A lone aspartate sat among the basic and hydrophobic side chains of a loop at the center of the binding site. The target was a PemK/MazF family toxin from a type II toxin-antitoxin system of Faecalibaculum rodentium, and the design was a 72-residue minibinder. All structures and outcomes described here were computed, not measured.

Target sequence: MEDKEIKRGDVFWVDVPAFTRHVAQKIRPCVVISNDRVNKTDNNIMVVPLTHSIKRLDLACNVMVDSLHSVAKCNTVMTVGRELILSKYSEVTQWELQHISAAVATHICG

Starting binder: QPSPWMQALYAMLVAARAKAAANGMTAKQRRKMIFPMVKMMFRMRGEKPYDADDEDPLDEEEEEQEEAADAQ

Structure prediction before any mutation:
Amino acid sequence: MEDKEIKRGDVFWVDVPAFTRHVAQKIRPCVVISNDRVNKTDNNIMVVPLTHSIKRLDLACNVMVDSLHSVAKCNTVMTVGRELILSKYSEVTQWELQHISAAVATHICG
Amino acid sequence: QPSPWMQALYAMLVAARAKAAANGMTAKQRRKMIFPMVKMMFRMRGEKPYDADDEDPLDEEEEEQEEAADAQ
Repeated sequence: MEDKEIKRGDVFWVDVPAFTRHVAQKIRPCVVISNDRVNKTDNNIMVVPLTHSIKRLDLACNVMVDSLHSVAKCNTVMTVGRELILSKYSEVTQWELQHISAAVATHICG
Repeated sequence: QPSPWMQALYAMLVAARAKAAANGMTAKQRRKMIFPMVKMMFRMRGEKPYDADDEDPLDEEEEEQEEAADAQ
């Protein structure tokens, strides 16, 4: 298994398992949201998926990642093993990362 | 730093979501009010909405949750 450097704010292609009857297993871009201390030592990495759809920006959990013409679905936090994190695609900006983090926190805690 | 366009988009979304909540809109009503506003913001920047023809299964899941909630 190749060791890869996984940093908070990186966007990787991730092999996302099926999690509803409508969302089949699929490789999709995801933003790493777990902190780098954890990312260095833990086999479990927390990510949120990106979509190109802008249809649901009425939901505060859907955050624009304008640098990638994408939307982060911050209600869909997943924990995936490192082996499912494939190749690095890009990075979000620091401003985008701050908004994604805030949206996840708000979605959990109100 | 967000662009002026992004700042305007976020300000519009915050205000529109607050208006929907104050008016007791269902999730479907909120979506139908806000999505055209988002499309207009993209047109103002000189862009077409990204992937207007694409369907994302994640959006379908959100719509199903709304249909269940609206049935209450």

The binder's first two helices lay against that aspartate, target D58, and the hydrophobic I54, L57 and M64. Its acidic loop and third helix faced target R28, R56 and K73. Each variant made substitutions in the template, the best binder up to that point.

Y10Q/D51G/D54E replaced a tyrosine in the first helix that hydrogen-bonded to the backbone of target M64 and rested against M64, W95 and H99, along with two loop aspartates that made little contact. Predicted binding was stronger, and the variant became the template. Binder Q10 kept only target H99, but E54 reached target H52 and S53 and formed a backbone hydrogen bond with K55. A better-seated loop may have outweighed the lost ring, though no substitution was tested alone.

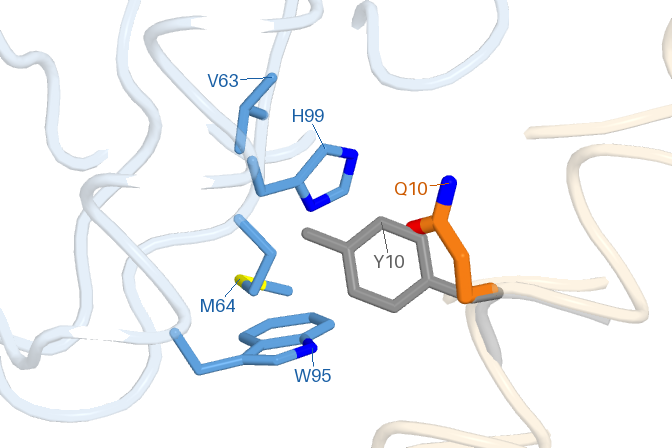
Y10Q, with the old side chain in gray, the new one in orange, and target V63, M64, W95 and H99 in blue. These views use one predicted model apiece and draw its polar contacts as dashes; only those that persist from model to model count as bonds in the text.

R30F/Y50H/E63K changed an arginine salt-bridged to target D58, a loop tyrosine touching target I54, H69 and D66, and a glutamate grazing target R56. It scored far below the template. Binder F30 still met target D58 but could not pair with its charge, and H50 lost the tyrosine's contacts. Either loss could have contributed.

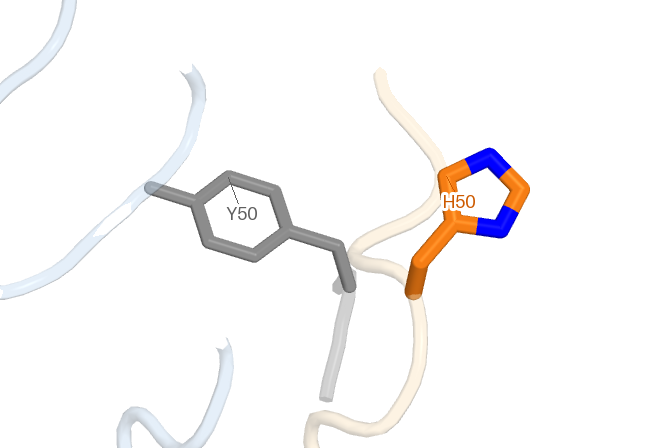
Y50H, with the old binder laid onto the new pose and no target residue near enough to draw.

R17K altered a first-helix arginine that hydrogen-bonded to the backbones of target L57 and D58 and lay against D58 and A60. Predicted affinity fell sharply. Lysine held on to D58 alone. Since the charge was unchanged, the site probably depended on the broad guanidinium group, which can bridge neighboring backbone carbonyls.

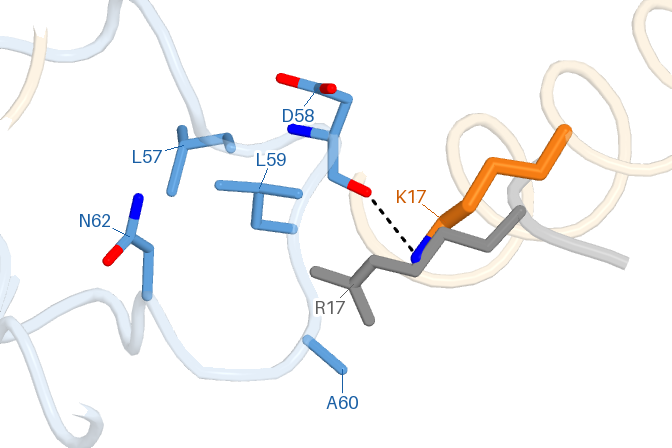
R17K beside target L57, D58, L59, A60 and N62.

M6W/R30Y/F35Y replaced the methionine against target M64, D66 and W95, the arginine paired with target D58, and the phenylalanine over target I54 and K55. Predicted binding was far weaker, and the binder could not be placed reliably. Added bulk and the lost charge were both plausible causes, with no contacts to distinguish them.

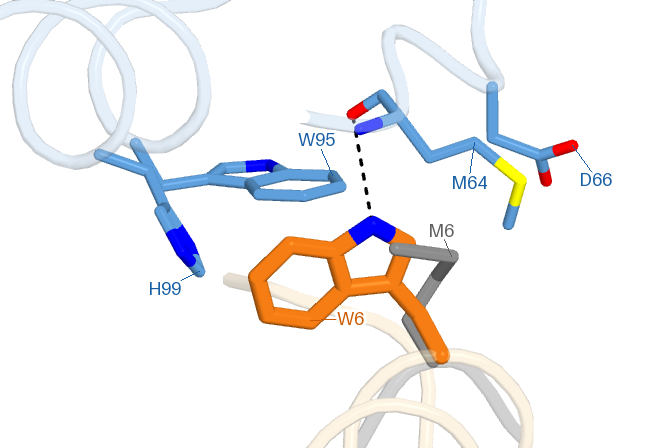
M6W with target M64, D66, W95 and H99.

L13Y exchanged a first-helix leucine resting on target L57. This substitution alone was expected to hurt greatly, and it left no trustworthy model of the complex. A rigid aromatic ring may have been too large for the space between helix and target loop.

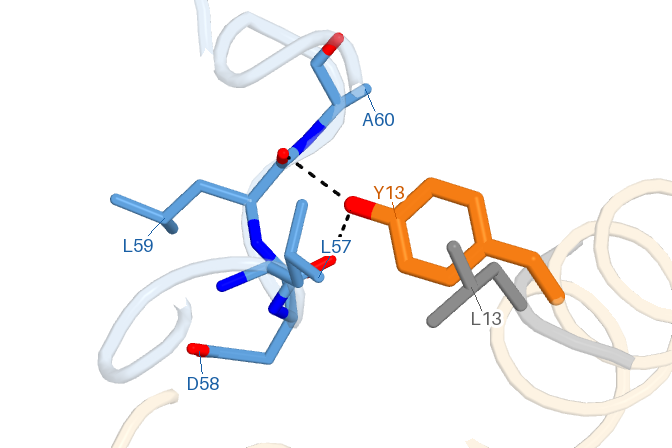
L13Y near target L57, D58, L59 and A60.

R17K/D56E/E66P combined the lysine substitution beside target D58 with changes to a loop aspartate bonded to target R28 and T51 and a third-helix glutamate paired with target R56. The variant scored far below the template. The binder shifted, its E56 paired with target K55 instead, and its P66 made no steady contact. R17K had been costly by itself, so the share of the other two was unclear.

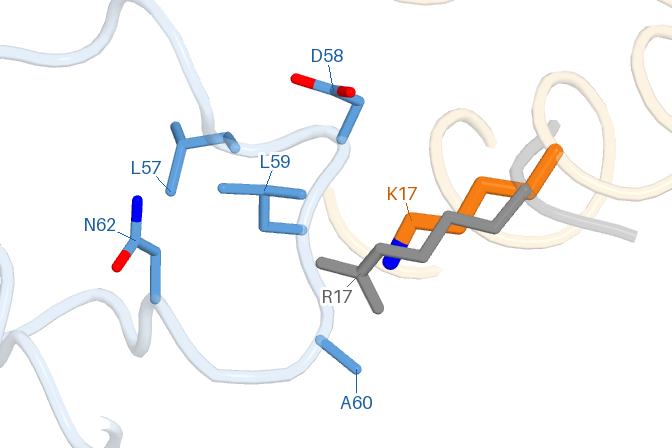
R17K and the target residues L57, D58, A60 and N62.

L9Y put tyrosine in place of a first-helix leucine touching target M64. Predicted affinity fell. The ring still reached M64, but binder L13 came away from target L57, suggesting that the extra volume disturbed the seating of the helix.

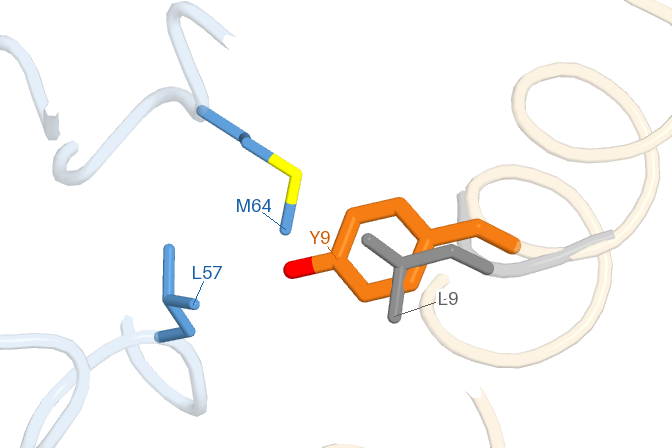
L9Y with target L57 and M64.

In P2R/R31E/E66N, the old proline had rested on target W95, the arginine had touched target R56 and D58, and the glutamate had paired with R56. Predicted binding was much weaker, with no dependable placement. An acid near target D58 or the loss of a partner for R56 might have been responsible.

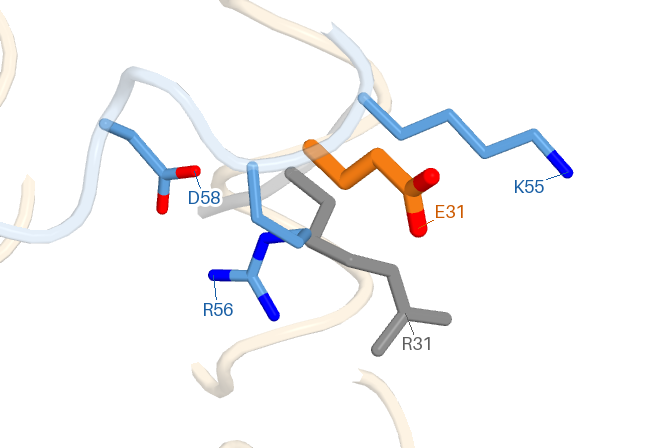
R31E near target K55, R56 and D58.

F35H/A52E/L58M changed two residues touching target I54 and a third-helix leucine nestled among target F19, V23, R28, P49 and K73. Predicted affinity was about level, and the template stayed. Binder H35 kept the phenylalanine's contacts, M58 retained target F19, P49 and K73, and E52 had no steady partner. These positions seemed fairly tolerant. The salt bridge from binder D56 to target R28 also vanished without a net cost.

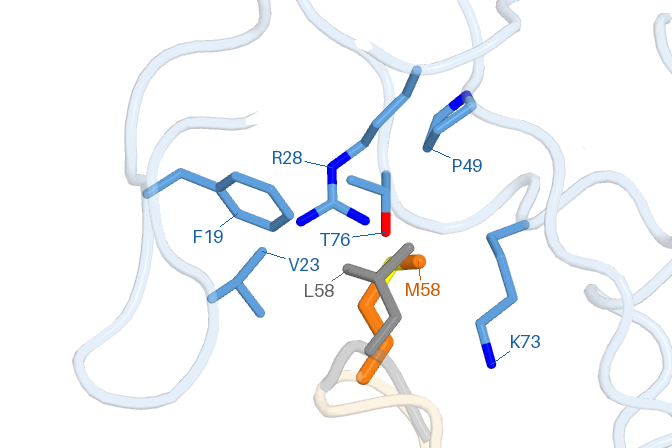
L58M among target F19, V23, R28, P49, K73 and T76.

L13M/R17V/E62H replaced the leucine on target L57, the arginine bonded to that loop's backbone, and a glutamate that touched target L59 and bonded to K73 and N75. Together they were expected to hurt badly. Binder M13 still met target L57, but V17 lost the backbone hydrogen bonds and H62 kept only target L59. The missing polar contacts were the likeliest cause, consistent with R17K.

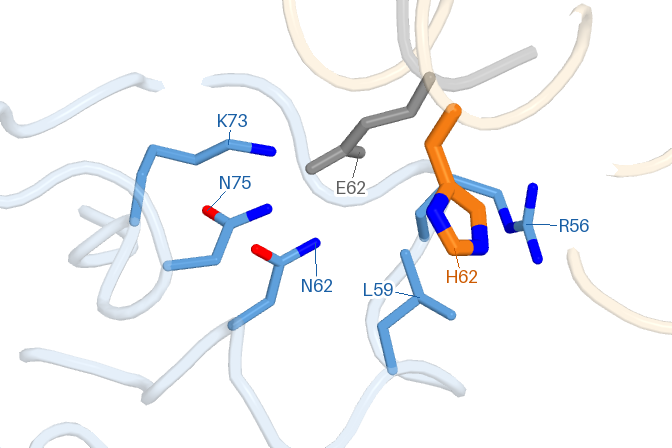
E62H with target R56, L59, N62, K73 and N75.

L13F/G51T/D53E altered the same leucine on target L57 and two loop residues that only brushed the target between H52 and K55. Predicted affinity fell steeply, and no reliable complex emerged. The resemblance to L13Y pointed to the aromatic ring, although the loop substitutions could not be excluded.

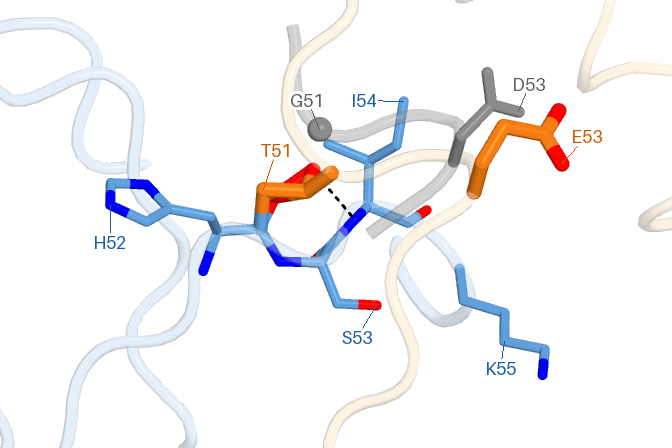
G51T and D53E beside target H52, S53, I54 and K55.

P2Y/R30I/E54D changed the proline on target W95, the arginine paired with target D58, and the glutamate lying along target H52 and S53. It scored far below the template. Binder Y2 gained contacts with target E96 and H99, but I30 scarcely reached target D58, and D54 kept only its backbone bond to target K55. The losses along the target loop apparently outweighed anything the tyrosine added.

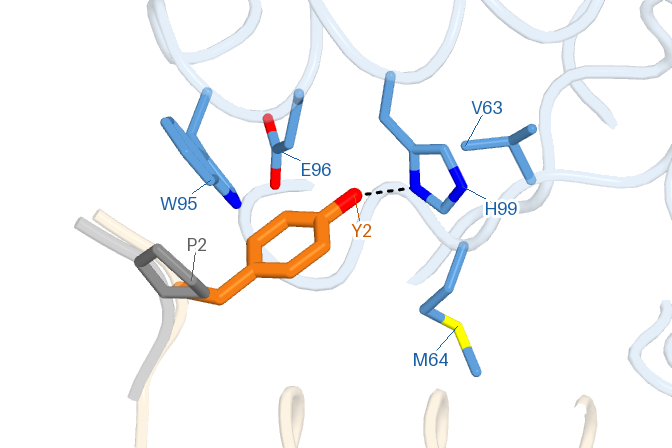
P2Y with target V63, M64, W95, E96 and H99.

E66D shortened the third-helix glutamate that formed a salt bridge with target R56. Predicted affinity rose, and this variant became the template. The aspartate kept the bridge, while sitting near the like charge of target D58, and binder L58 lost touch with target V23. These contacts did not explain the gain.

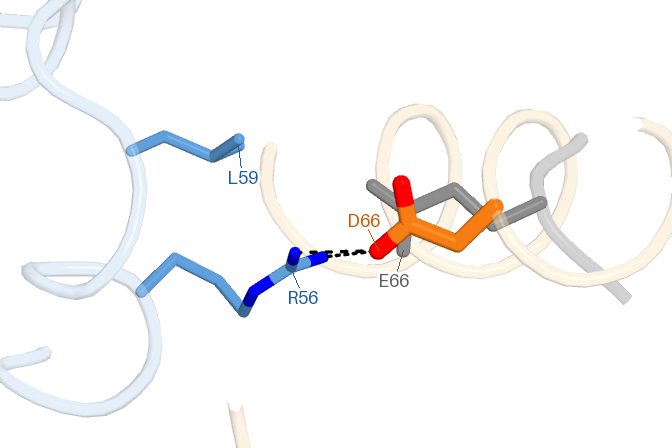
E66D beside target R56 and L59.

R30Y/G51N/E64F replaced the arginine paired with target D58, a glycine now sharing a backbone hydrogen bond with target I54, and a glutamate bonded to target H22. Predicted binding was far weaker, and the binder's position was uncertain. Every variant lacking binder R30 had fared similarly, which implicated its salt bridge without isolating it.

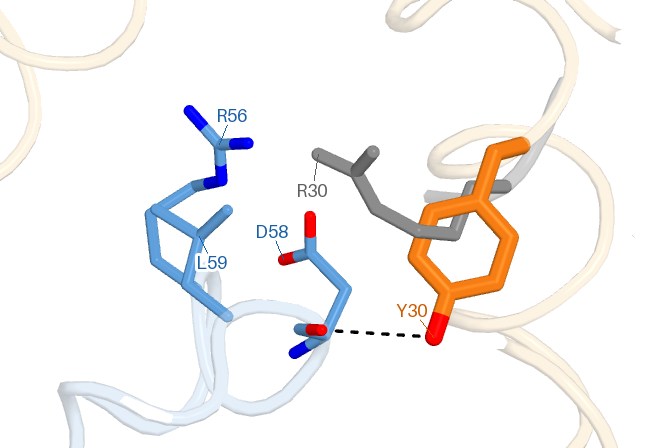
R30Y near target R56, D58 and L59.

D59W exchanged a third-helix aspartate that hydrogen-bonded to target S53, touched R56 and paired with K73. The substitution was expected to hurt. Tryptophan lay against target K55 and R56 with neither polar bond, and binder G51 and E54 lost their backbone bonds to the target. A small acid probably suited this polar spot better than a bulky ring.

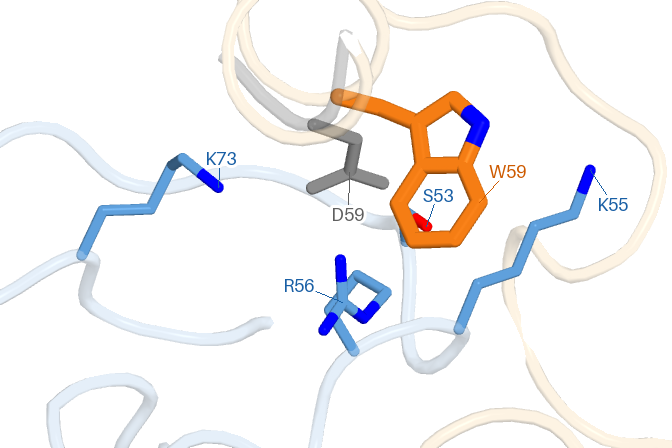
D59W with target S53, K55, R56 and K73.

V38I/D56G/E64K changed a second-helix valine on target L57, the aspartate bonded to target R28 and T51, and the glutamate bonded to target H22. Predicted affinity fell a long way. Binder I38 preserved its contact, whereas G56 had none and K64 only grazed target H22. Removing two acids from a basic surface seemed the likelier cause.

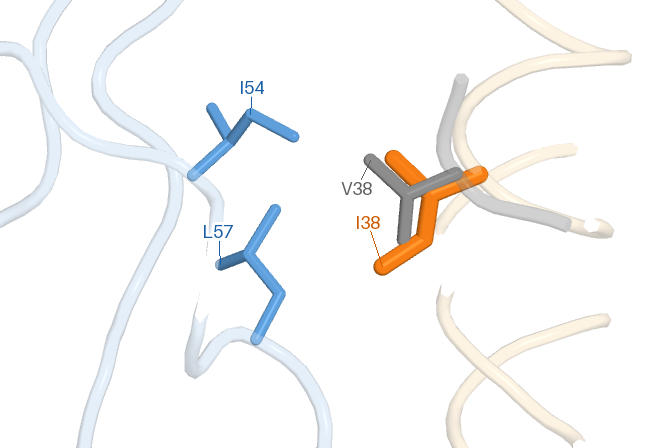
V38I beside target I54 and L57.

W5H replaced a first-helix tryptophan that made only glancing contact with target D66. The variant scored below the template. Histidine had no steady target partner, so the contacts offered little explanation.

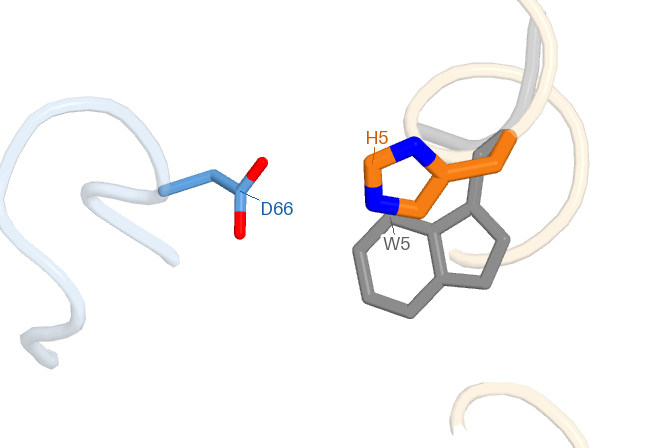
W5H near target D66.

The best design overall carried Y10Q/D51G/D54E/E66D. It scored far above the starting binder, and its interface was modelled with confidence.

Final binder: QPSPWMQALQAMLVAARAKAAANGMTAKQRRKMIFPMVKMMFRMRGEKPYGADEEDPLDEEEEEQDEAADAQ

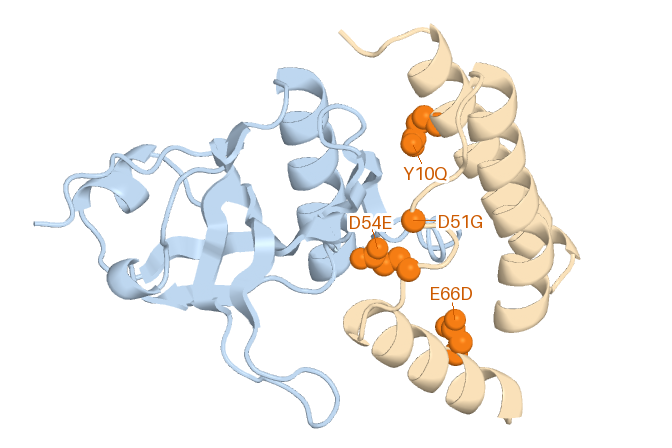
The final complex, with the target in pale blue, the binder in pale orange, and side chains that differ from the start as orange spheres.

The predictions favored a binder that gripped the target loop around D58 with arginines. The evidence was clearest at binder position 17, where even lysine was no substitute, and suggestive at position 30. On the hydrophobic face they favored leucines at binder positions 9 and 13, against target M64 and L57, and disfavored aromatic rings at both, especially 13. Tryptophan was preferred to histidine at position 5 despite its slight contact.

Along the binder's loop and third helix, the favored pattern was G51 and E54 following the target from H52 to K55, then a run of acids: D56 toward target R28 and T51, D59 and E62 toward target K73, E64 toward target H22, and aspartate at position 66 toward target R56. Of these, only positions 59 and 66 were tested alone. Binder positions 35, 52 and 58 tolerated one joint change, but the predictions went against variants that stripped away the acids, crowded the leucines or gave up either of the arginines at 17 and 30.